# Designing a minibinder against a GmrSD N-terminal domain protein

The target is a GmrSD restriction endonucleases N-terminal domain-containing protein from Bacteroidota; the sequence shown may be one domain of it. GmrSD enzymes cut modified DNA. Structures and binding outcomes alike are computed from predicted models, not measured.

Target sequence: MRDTNIKIVTDWTLPTLLEKLEKGEIKIPRFQRDYTWERPKVVLLLNSIYLQYPIGTFFLWIAPEKYKNFIHTTEDLQIPQNNTDGNTQFILDGQQRILSLYMAMKGLNNNSGNYAQICFNPAAETFRVPRRKNEKYAFPAWKIFDEPAFNEIAEKLKSDSKRIYDSWINIREILMNYPVSVVKTLNYELDEVVEIFERINQGGKRLTSFDLVHATTWSTDFDLKEKIEEVNSIQKIEKAGGLTEKVFTHALALNAFDDCRSSYQLKLNPELAKNLWHKTQNAISRAIDLLHDMRITTGLGAYQIHIIILQYYFFRTDHTSMPEDARKKVEKWFWDARFSKRFSKSTYTTIKDDAQWIIALAGE

Starting binder, a 69-residue minibinder: SALYSFLSFVILTPKEMSIKFLRAIIEELEDIQKNPKEYGADEDEKLLVQIAINYSKAVLEYKEKEAKQ

The predicted pose of the binder on its target:
Amino acid sequence: MRDTNIKIVTDWTLPTLLEKLEKGEIKIPRFQRDYTWERPKVVLLLNSIYLQYPIGTFFLWIAPEKYKNFIHTTEDLQIPQNNTDGNTQFILDGQQRILSLYMAMKGLNNNSGNYAQICFNPAAETFRVPRRKNEKYAFPAWKIFDEPAFNEIAEKLKSDSKRIYDSWINIREILMNYPVSVVKTLNYELDEVVEIFERINQGGKRLTSFDLVHATTWSTDFDLKEKIEEVNSIQKIEKAGGLTEKVFTHALALNAFDDCRSSYQLKLNPELAKNLWHKTQNAISRAIDLLHDMRITTGLGAYQIHIIILQYYFFRTDHTSMPEDARKKVEKWFWDARFSKRFSKSTYTTIKDDAQWIIALAGE
Amino acid sequence: SALYSFLSFVILTPKEMSIKFLRAIIEELEDIQKNPKEYGADEDEKLLVQIAINYSKAVLEYKEKEAKQ
């Protein structure tokens, strides 16, 4: 069934997107707010593209014909609003980003600012607005997109420095080939797309390992983010500075699989996380109690890996407190690890070895 | 890549999607899963597609139960 209202586009580049705006194939719908970005945000966006970071998704609406004239003006920004005979695609999300990139590409000077002042410095390998007019190697960013201007600068740099020349070539290759994430929506009515727009207003973001573990363990009965917030609201933990997400993702994986590296964290699922949570939470609490007995009552962030390994002892043994003989050995291990670089190299192998060692103490 | 940005969006925001939009997202994700070469999906992105599908379906089930109450 292909009566879907959603289609991802994977073969567009930054120039493709901006050309469609220029030719009027992409338009701003009337319900969109005015352009509001300041130049530092535009500089940050350009540097994100240079670093090959994602800049988010652009959402387009292939609107029913009755909406063809539902256009927000961009006259004050000096961005053309050409008419075209093709289908009109309204931008639902990404308006600030596409307008910013277009104005930087053209070097426009308009009511929202002077974008010709944004430069790329191939020696420093960064975009910025130069603080000084005579900054060496500060070239207007619009010249990257204008082939004659680009080539003129490239020829000057060719005889100057190979590293700087290569940097100038590289920024054009990056910008001209940068893939953009586009999602088209089809057969939605205006009220439906307005609701969608209000909910999807997110900038580009790299996924963290926690984002993935949160997603893999989520169900109606279990939300890891909520569970972590609950633990960090407990007064002894809150007063100690709280526990990071790393402690919980690693503890769950270590408790489930005896290994907490990323591949095992991603093997977690909602049922497994739900079934292990209460016991893991109690084991972490017992690890924190042990640290309090050692007079460590604040700054838990310095002891994240220690806590992951200590809670594994309580999880596997079901002890509420550590026997004295084991306690003495664990205290020596704790301070030896604290004042060394024990976890700085081969971190997950060392965690696995120490986890095996610490539970073996219970058989002594 | 363009696929990664889409998958990142889906993984970060499914609780904020309407039932109708979420169903459409799941259908496109399943098309990507069936045709990974068409979308240029590498091995890491294939894993992200599976995560996105599972999470989106769990959220959809929750939203559908909530709507019946």

The starting design sits on the target with three helices. On helix 1, the binder's Tyr4, Ile11 and Leu12 gather around target Leu207, while Phe6 covers target Ile8 and Val183. On helix 2, Phe21, Ala24 and Ile25 lie against target Ile6, and Lys20 forms a salt bridge with target Glu192. On helix 3, Tyr55, Ala58, Val59 and Tyr62 line up along target Trp218. Each mutant below is compared with the parent sequence, the best design so far.

## 1. Phe6→Leu, Leu12→Ile, Ile51→Thr

Together, Phe6→Leu, Leu12→Ile and Ile51→Thr likely make the binder looser than the parent sequence. In the parent, Phe6 covers target Ile8 and Val183, Leu12 sits on Lys205, Leu207 and Asp211, and Ile51 rests on Thr216. The model finds no reliable placement for the replacements. All three old side chains are nonpolar and Thr51 is more polar, which may cost some contact, but the swaps are not separated. The parent stays.

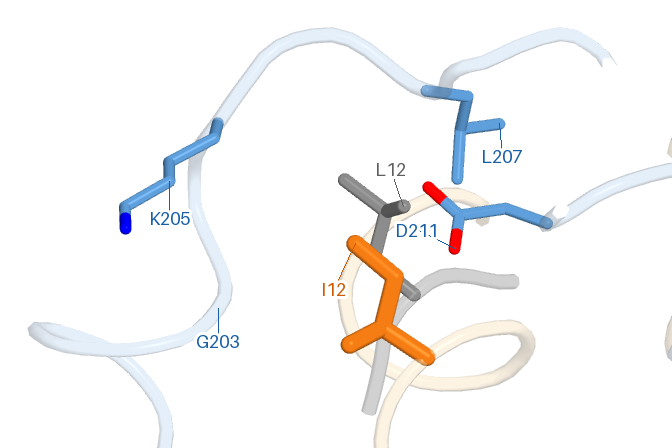
Close-up of Leu12→Ile, with the old side chain gray, the new one orange and target Gly203, Lys205, Leu207 and Asp211 blue. The close-ups each come from a single predicted structure, whose polar contacts are dashed; the description keeps to bonds found in a majority of the models.

## 2. Tyr39→Phe, Leu48→Phe, Tyr55→Ile

Following Tyr39→Phe, Leu48→Phe and Tyr55→Ile, the complex shows impaired predicted binding. Tyr39, in a loop, touches target Ile8; on helix 3, Leu48 meets Leu207 and Leu212, and Tyr55 meets Ala215 and Trp218. None of the new side chains settles convincingly. Ile55 lacks the aromatic ring that Tyr55 offers Trp218, a possible loss, though the swaps come as a set. The parent stays.

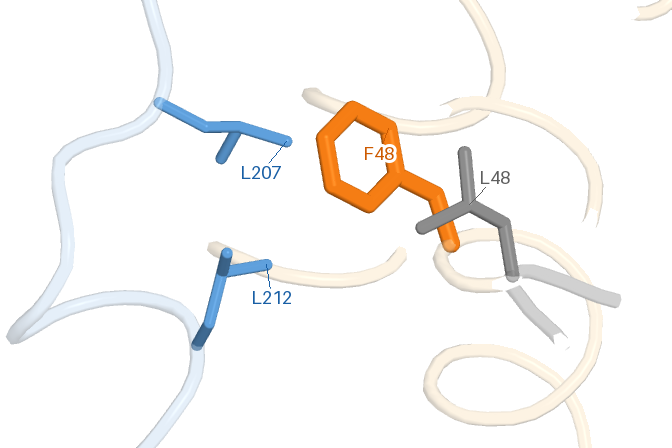
Close-up of Leu48→Phe beside target Leu207 and Leu212.

## 3. Ser5→Asn

Ser5→Asn may render the binder about as potent as the parent sequence. Ser5, on helix 1, has a backbone hydrogen bond to target Thr57; Asn5 only grazes Thr57 and Ser181. Nearby, Ala2 loses its backbone bond to Ser181, Phe6 leaves Val183 and Phe9 leaves Phe59. Against that, Glu28 gains a salt bridge with target Lys7, an attraction of opposite charges that perhaps offsets the losses. The parent stays.

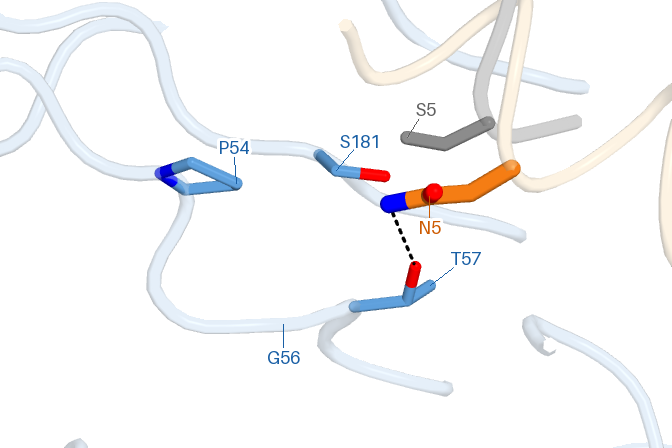
Close-up of Ser5→Asn near target Pro54, Gly56, Thr57 and Ser181.

## 4. Ala2→Arg, Phe9→Ile, Tyr62→Thr

Basically, Ala2→Arg, Phe9→Ile and Tyr62→Thr push predicted binding upward. Ala2 touches only target Ser181. Arg2 keeps the backbone bond there, and its side chain adds hydrogen bonds to the backbones of Thr10, Trp12 and Val180 while lying against Thr10, Asp11 and Pro179. Ile9 keeps Phe59 but trades Ile200 for Gly203. Thr62 stays on Trp218 and Thr220 and gains a hydrogen bond to Thr220. The added polar contacts may help, but no single swap can claim the gain. This mutant becomes the parent sequence.

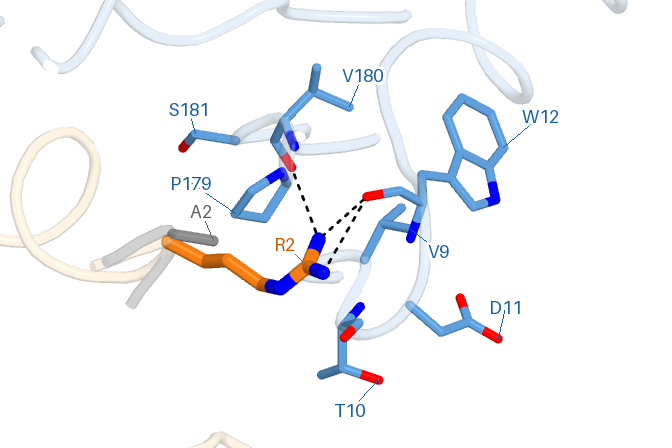
Close-up of Ala2→Arg among target Val9, Thr10, Asp11, Trp12, Pro179, Val180 and Ser181.

## 5. Tyr4→Lys, Lys15→Met, Phe21→Ile

Tyr4→Lys, Lys15→Met and Phe21→Ile likely make a much looser binder than the parent sequence. Tyr4 sits on target Arg206 and Leu207 and bonds to the Leu207 backbone; Lys4 holds nothing steadily. Met15 still covers Trp218 but, being uncharged, cannot keep Lys15's salt bridge with Asp223. Ile21 keeps Ile196 and gives up Ile6 for Glu195. These losses plausibly add up, with their shares unknown. The parent stays.

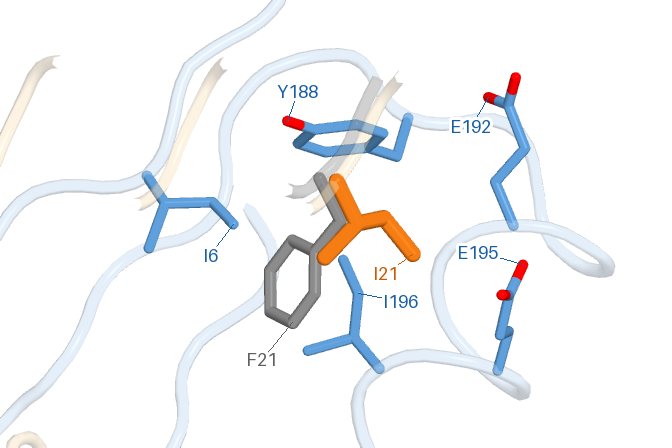
Close-up of Phe21→Ile near target Ile6, Tyr188, Glu192, Glu195 and Ile196.

## 6. Leu12→Phe

Following Leu12→Phe, the complex shows severely impaired predicted binding. Leu12 faces inward from helix 1 onto target Leu207 and Asp211. Phe12 has no dependable position in the model. This swap stands alone, so the drop belongs to it; the larger aromatic ring may simply not fit the space that leucine fills. The parent stays.

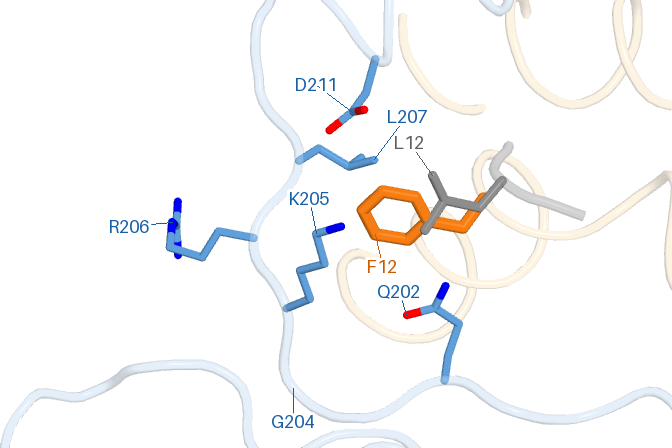
Close-up of Leu12→Phe near target Gln202, Gly204, Lys205, Arg206, Leu207 and Asp211.

## 7. Glu28→Leu

Glu28→Leu may render the binder more potent than the parent sequence. On helix 2, Glu28 lies against target Lys7 and Ile8 and bonds to the Ile8 backbone. Leu28 gives up that bond and rests on Ile6 and Ile8 instead. Because nothing else changes in the sequence, the gain is the swap's own: a nonpolar side chain probably suits these two isoleucines better than a charged one. This mutant becomes the parent sequence.

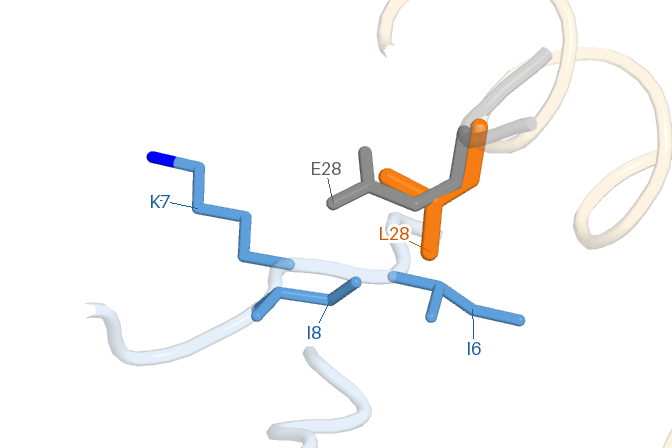
Close-up of Glu28→Leu against target Ile6, Lys7 and Ile8.

## 8. Ser5→Asn, Pro14→Val, Glu16→Met

Basically, Ser5→Asn, Pro14→Val and Glu16→Met push predicted binding downward. Ser5 now bonds through its side chain to the backbone of target Gly56 and also touches Thr57; Asn5 keeps neither contact. Glu16 loses Arg199 when it becomes methionine, while position 14 makes no steady contact either way. Arg2 also lets go of Thr10, Asp11 and the Trp12 backbone. Fewer polar contacts may explain the drop, but the swaps are not separated. The parent stays.

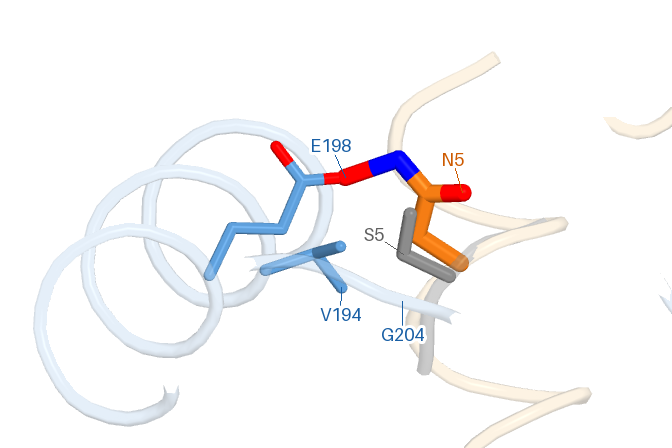
Close-up of Ser5→Asn near target Val194, Glu198 and Gly204, with the old binder laid onto the new pose.

## 9. Leu28→Tyr, Ile32→Met, Leu47→Ala

Leu28→Tyr, Ile32→Met and Leu47→Ala likely make a far looser binder than the parent sequence. Leu28 rests on target Ile6 and Ile8; Tyr28 leaves both for a hydrogen bond to Asp191. Ile32 and Leu47 make only marginal contacts, with Ile8 and Leu266, and their replacements make none. The whole binder shifts, carrying Arg2 from Thr10 and Asp11 to Glu192 and Glu195. Losing nonpolar cover over the isoleucines may matter, though the set hides each swap's share. The parent stays.

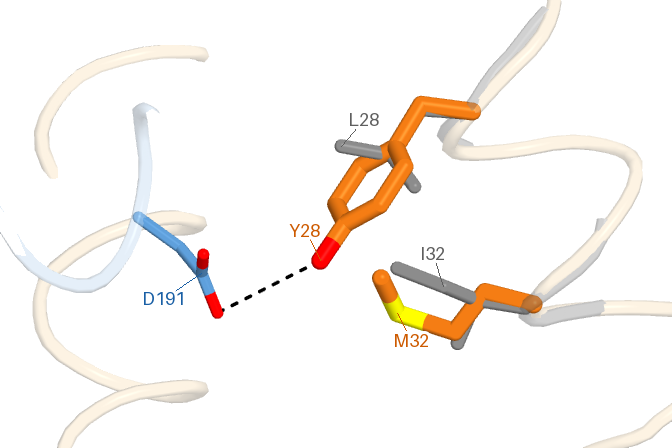
Close-up of Leu28→Tyr and Ile32→Met near target Asp191, with the old binder laid onto the new pose.

## 10. Tyr4→Met, Tyr39→Leu, Ala58→Pro

Following Tyr4→Met, Tyr39→Leu and Ala58→Pro, the complex shows strongly impaired predicted binding. Tyr4 touches target Pro54, Arg206 and Leu207 and bonds to the Leu207 backbone, Tyr39 touches Ile8, and Ala58 lies on Trp218. The model places none of the new residues with confidence. Proline tends to disrupt helices, so Pro58 may disturb helix 3, but the other swaps could contribute as well. The parent stays.

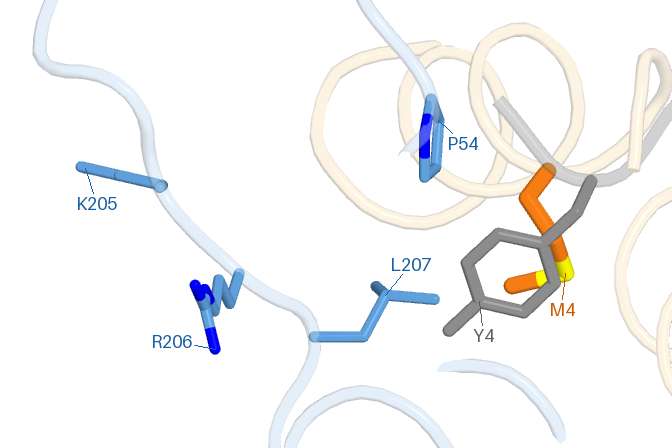
Close-up of Tyr4→Met near target Pro54, Lys205, Arg206 and Leu207.

## 11. Glu16→Thr, Phe21→Leu, Glu38→Gly

Glu16→Thr, Phe21→Leu and Glu38→Gly may render the binder less potent than the parent sequence. Thr16 gains hydrogen bonds to target Arg199, where Glu16 only lies against it. Leu21 keeps Ile196 but loses Ile6, and Gly38 drops a marginal touch on Thr10. Arg2 releases Thr10 and Asp11. Leucine is smaller than phenylalanine, which may leave Ile6 less covered, but no swap is isolated. The parent stays.

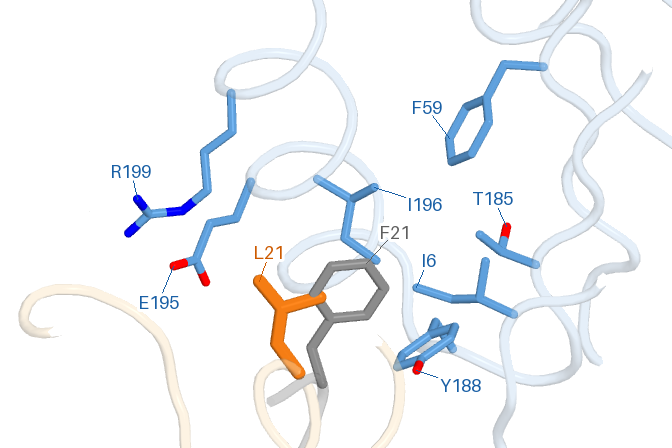
Close-up of Phe21→Leu near target Ile6, Phe59, Thr185, Tyr188, Glu195, Ile196 and Arg199.

## 12. Arg2→Tyr, Phe6→Gln, Ile9→Val

Basically, Arg2→Tyr, Phe6→Gln and Ile9→Val push predicted binding sharply downward. Arg2 holds the target strand and loop around Thr10, Trp12 and Ser181, Phe6 covers Ile8 and Val183, and Ile9 touches Phe59. None of the replacements has a trustworthy position. Polar Gln6 is probably a poor match for nonpolar Ile8 and Val183, though its share is unknown. The parent stays.

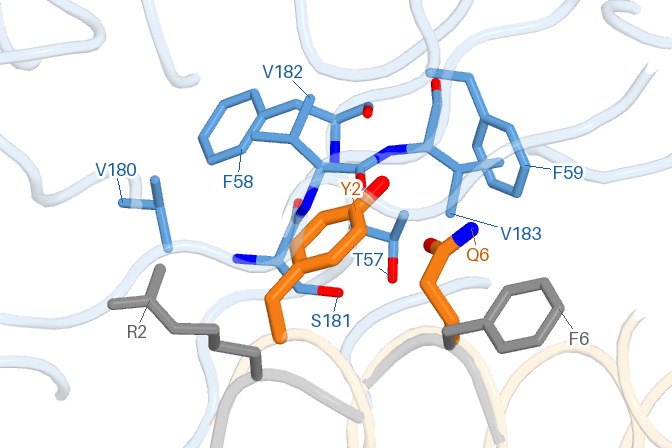
Close-up of Arg2→Tyr and Phe6→Gln near target Thr57, Phe58, Phe59, Val180, Ser181, Val182 and Val183, with the variant laid onto the earlier design's pose.

## 13. Tyr4→Ile

Tyr4→Ile likely makes the binder far looser than the parent sequence. Ile4 keeps none of Tyr4's contacts with target Pro54, Arg206 and Leu207, nor the side-chain bond to the Leu207 backbone. Elsewhere, Met17 leaves Ile200 and Leu48 leaves Leu207. With a single swap, the loss traces to position 4: isoleucine has neither the aromatic ring nor the hydroxyl group, and both probably count here. The parent stays.

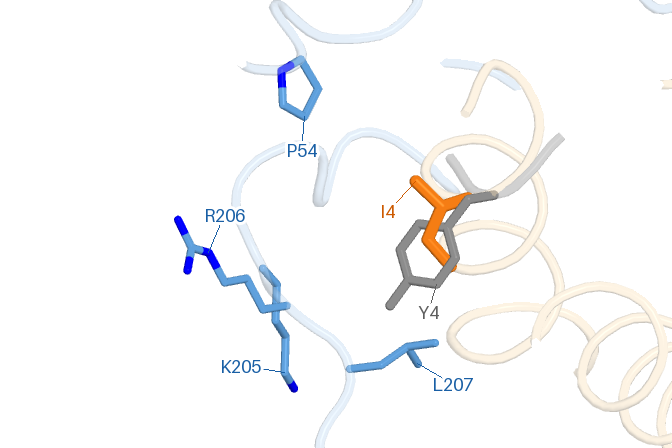
Close-up of Tyr4→Ile near target Pro54, Lys205, Arg206 and Leu207.

## 14. Arg2→Lys, Ser8→Thr, Glu38→Lys

Following Arg2→Lys, Ser8→Thr and Glu38→Lys, the complex shows impaired predicted binding. Lys2 only brushes target Ser181, losing Arg2's wider set of contacts. Thr8 still covers Leu207, and Lys38 stays as marginal at Thr10 as Glu38. The binder shifts, and Leu3, Ser5 and Phe6 each lose a contact. Lysine keeps arginine's positive charge, so charge alone may not hold this spot, but the set leaves that open. The parent stays.

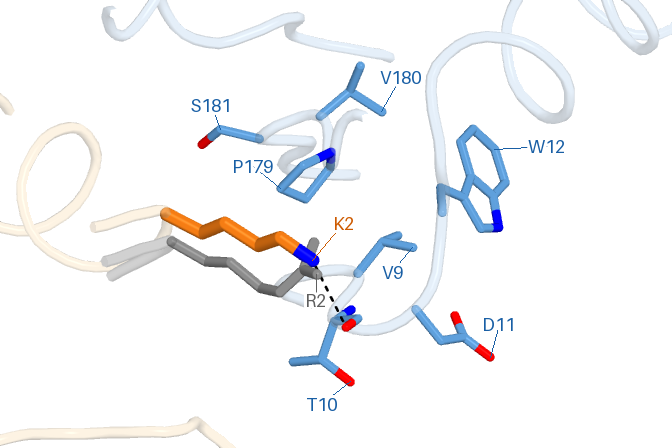
Close-up of Arg2→Lys among target Val9, Thr10, Asp11, Trp12, Pro179, Val180 and Ser181.

## 15. Lys15→Glu, Glu16→Met, Ile25→Met

Lys15→Glu, Glu16→Met and Ile25→Met may render the binder more potent than the parent sequence. Glu15 stays on target Trp218 and gains a hydrogen bond to it, but swaps a salt bridge with Asp223 for a nearby like charge. Met16 reaches Glu195 and Ile196 as well as Arg199, and Met25 keeps Ile6. Phe6 gains Thr57 and Phe59, while Arg2 loses Thr10 and Asp11. Extra nonpolar contact from Met16 may outweigh the charge clash, though the swaps are not separated. This mutant becomes the parent sequence.

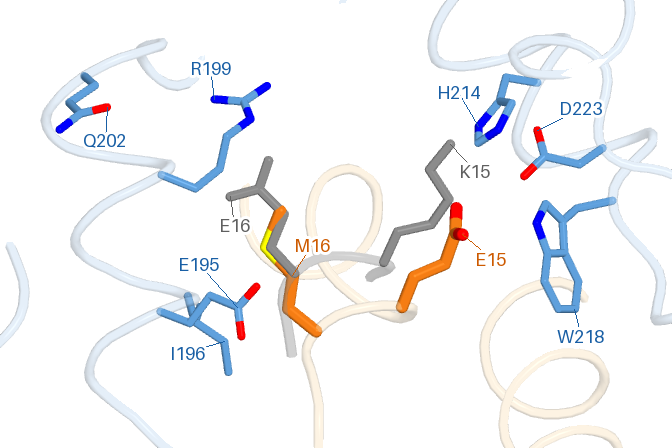
Close-up of Lys15→Glu and Glu16→Met near target Glu195, Ile196, Arg199, Gln202, His214, Trp218 and Asp223.

## The best design

The last mutant is the best overall, and it is predicted to bind far better than the starting design.

Final binder: SRLYSFLSIVILTPEMMSIKFLRAMIELLEDIQKNPKEYGADEDEKLLVQIAINYSKAVLETKEKEAKQ

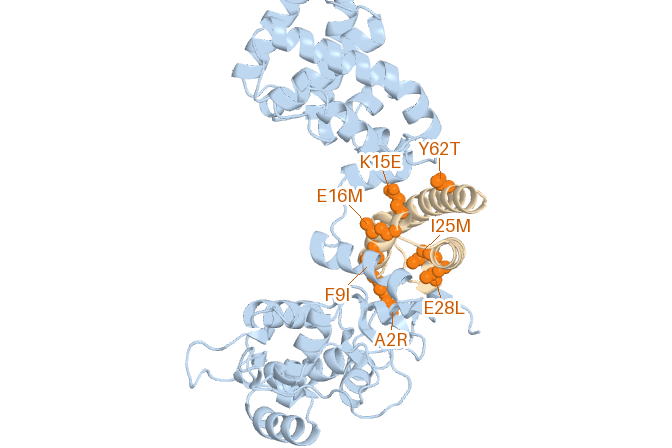
The whole final complex, with the target pale blue, the binder pale orange and the side chains that differ from the start as orange spheres.

## What this target wants from a binder

The predictions favor a tyrosine at position 4, against target Leu207: isoleucine alone fails badly there, and lysine and methionine sit in sets that fail badly too. Position 12 favors leucine; phenylalanine alone is a large loss, and isoleucine appears only in a losing set.

Facing target Ile6 and Ile8, position 28 favors a compact nonpolar side chain. Leucine alone beats glutamate, and tyrosine belongs to a losing set. Phenylalanine looks worth keeping at positions 6 and 21, although every replacement there was tested alongside other swaps.

Target Trp218 takes broad cover from Tyr55, Ala58, Val59 and Thr62, and proline in that helix is a risk. Glu15 and Met16 arrive with a gain, yet Met16 also appears in a losing set, and Glu15 sits near target Asp223, so neither is a firm rule. Arg2 is similarly uncertain: it enters with a gain and its replacements sit in losing sets, but it makes no steady contact in the final model.

Above all, the predictions warn against giving up nonpolar cover over Ile6, Ile8 and Leu207 for a stray polar contact.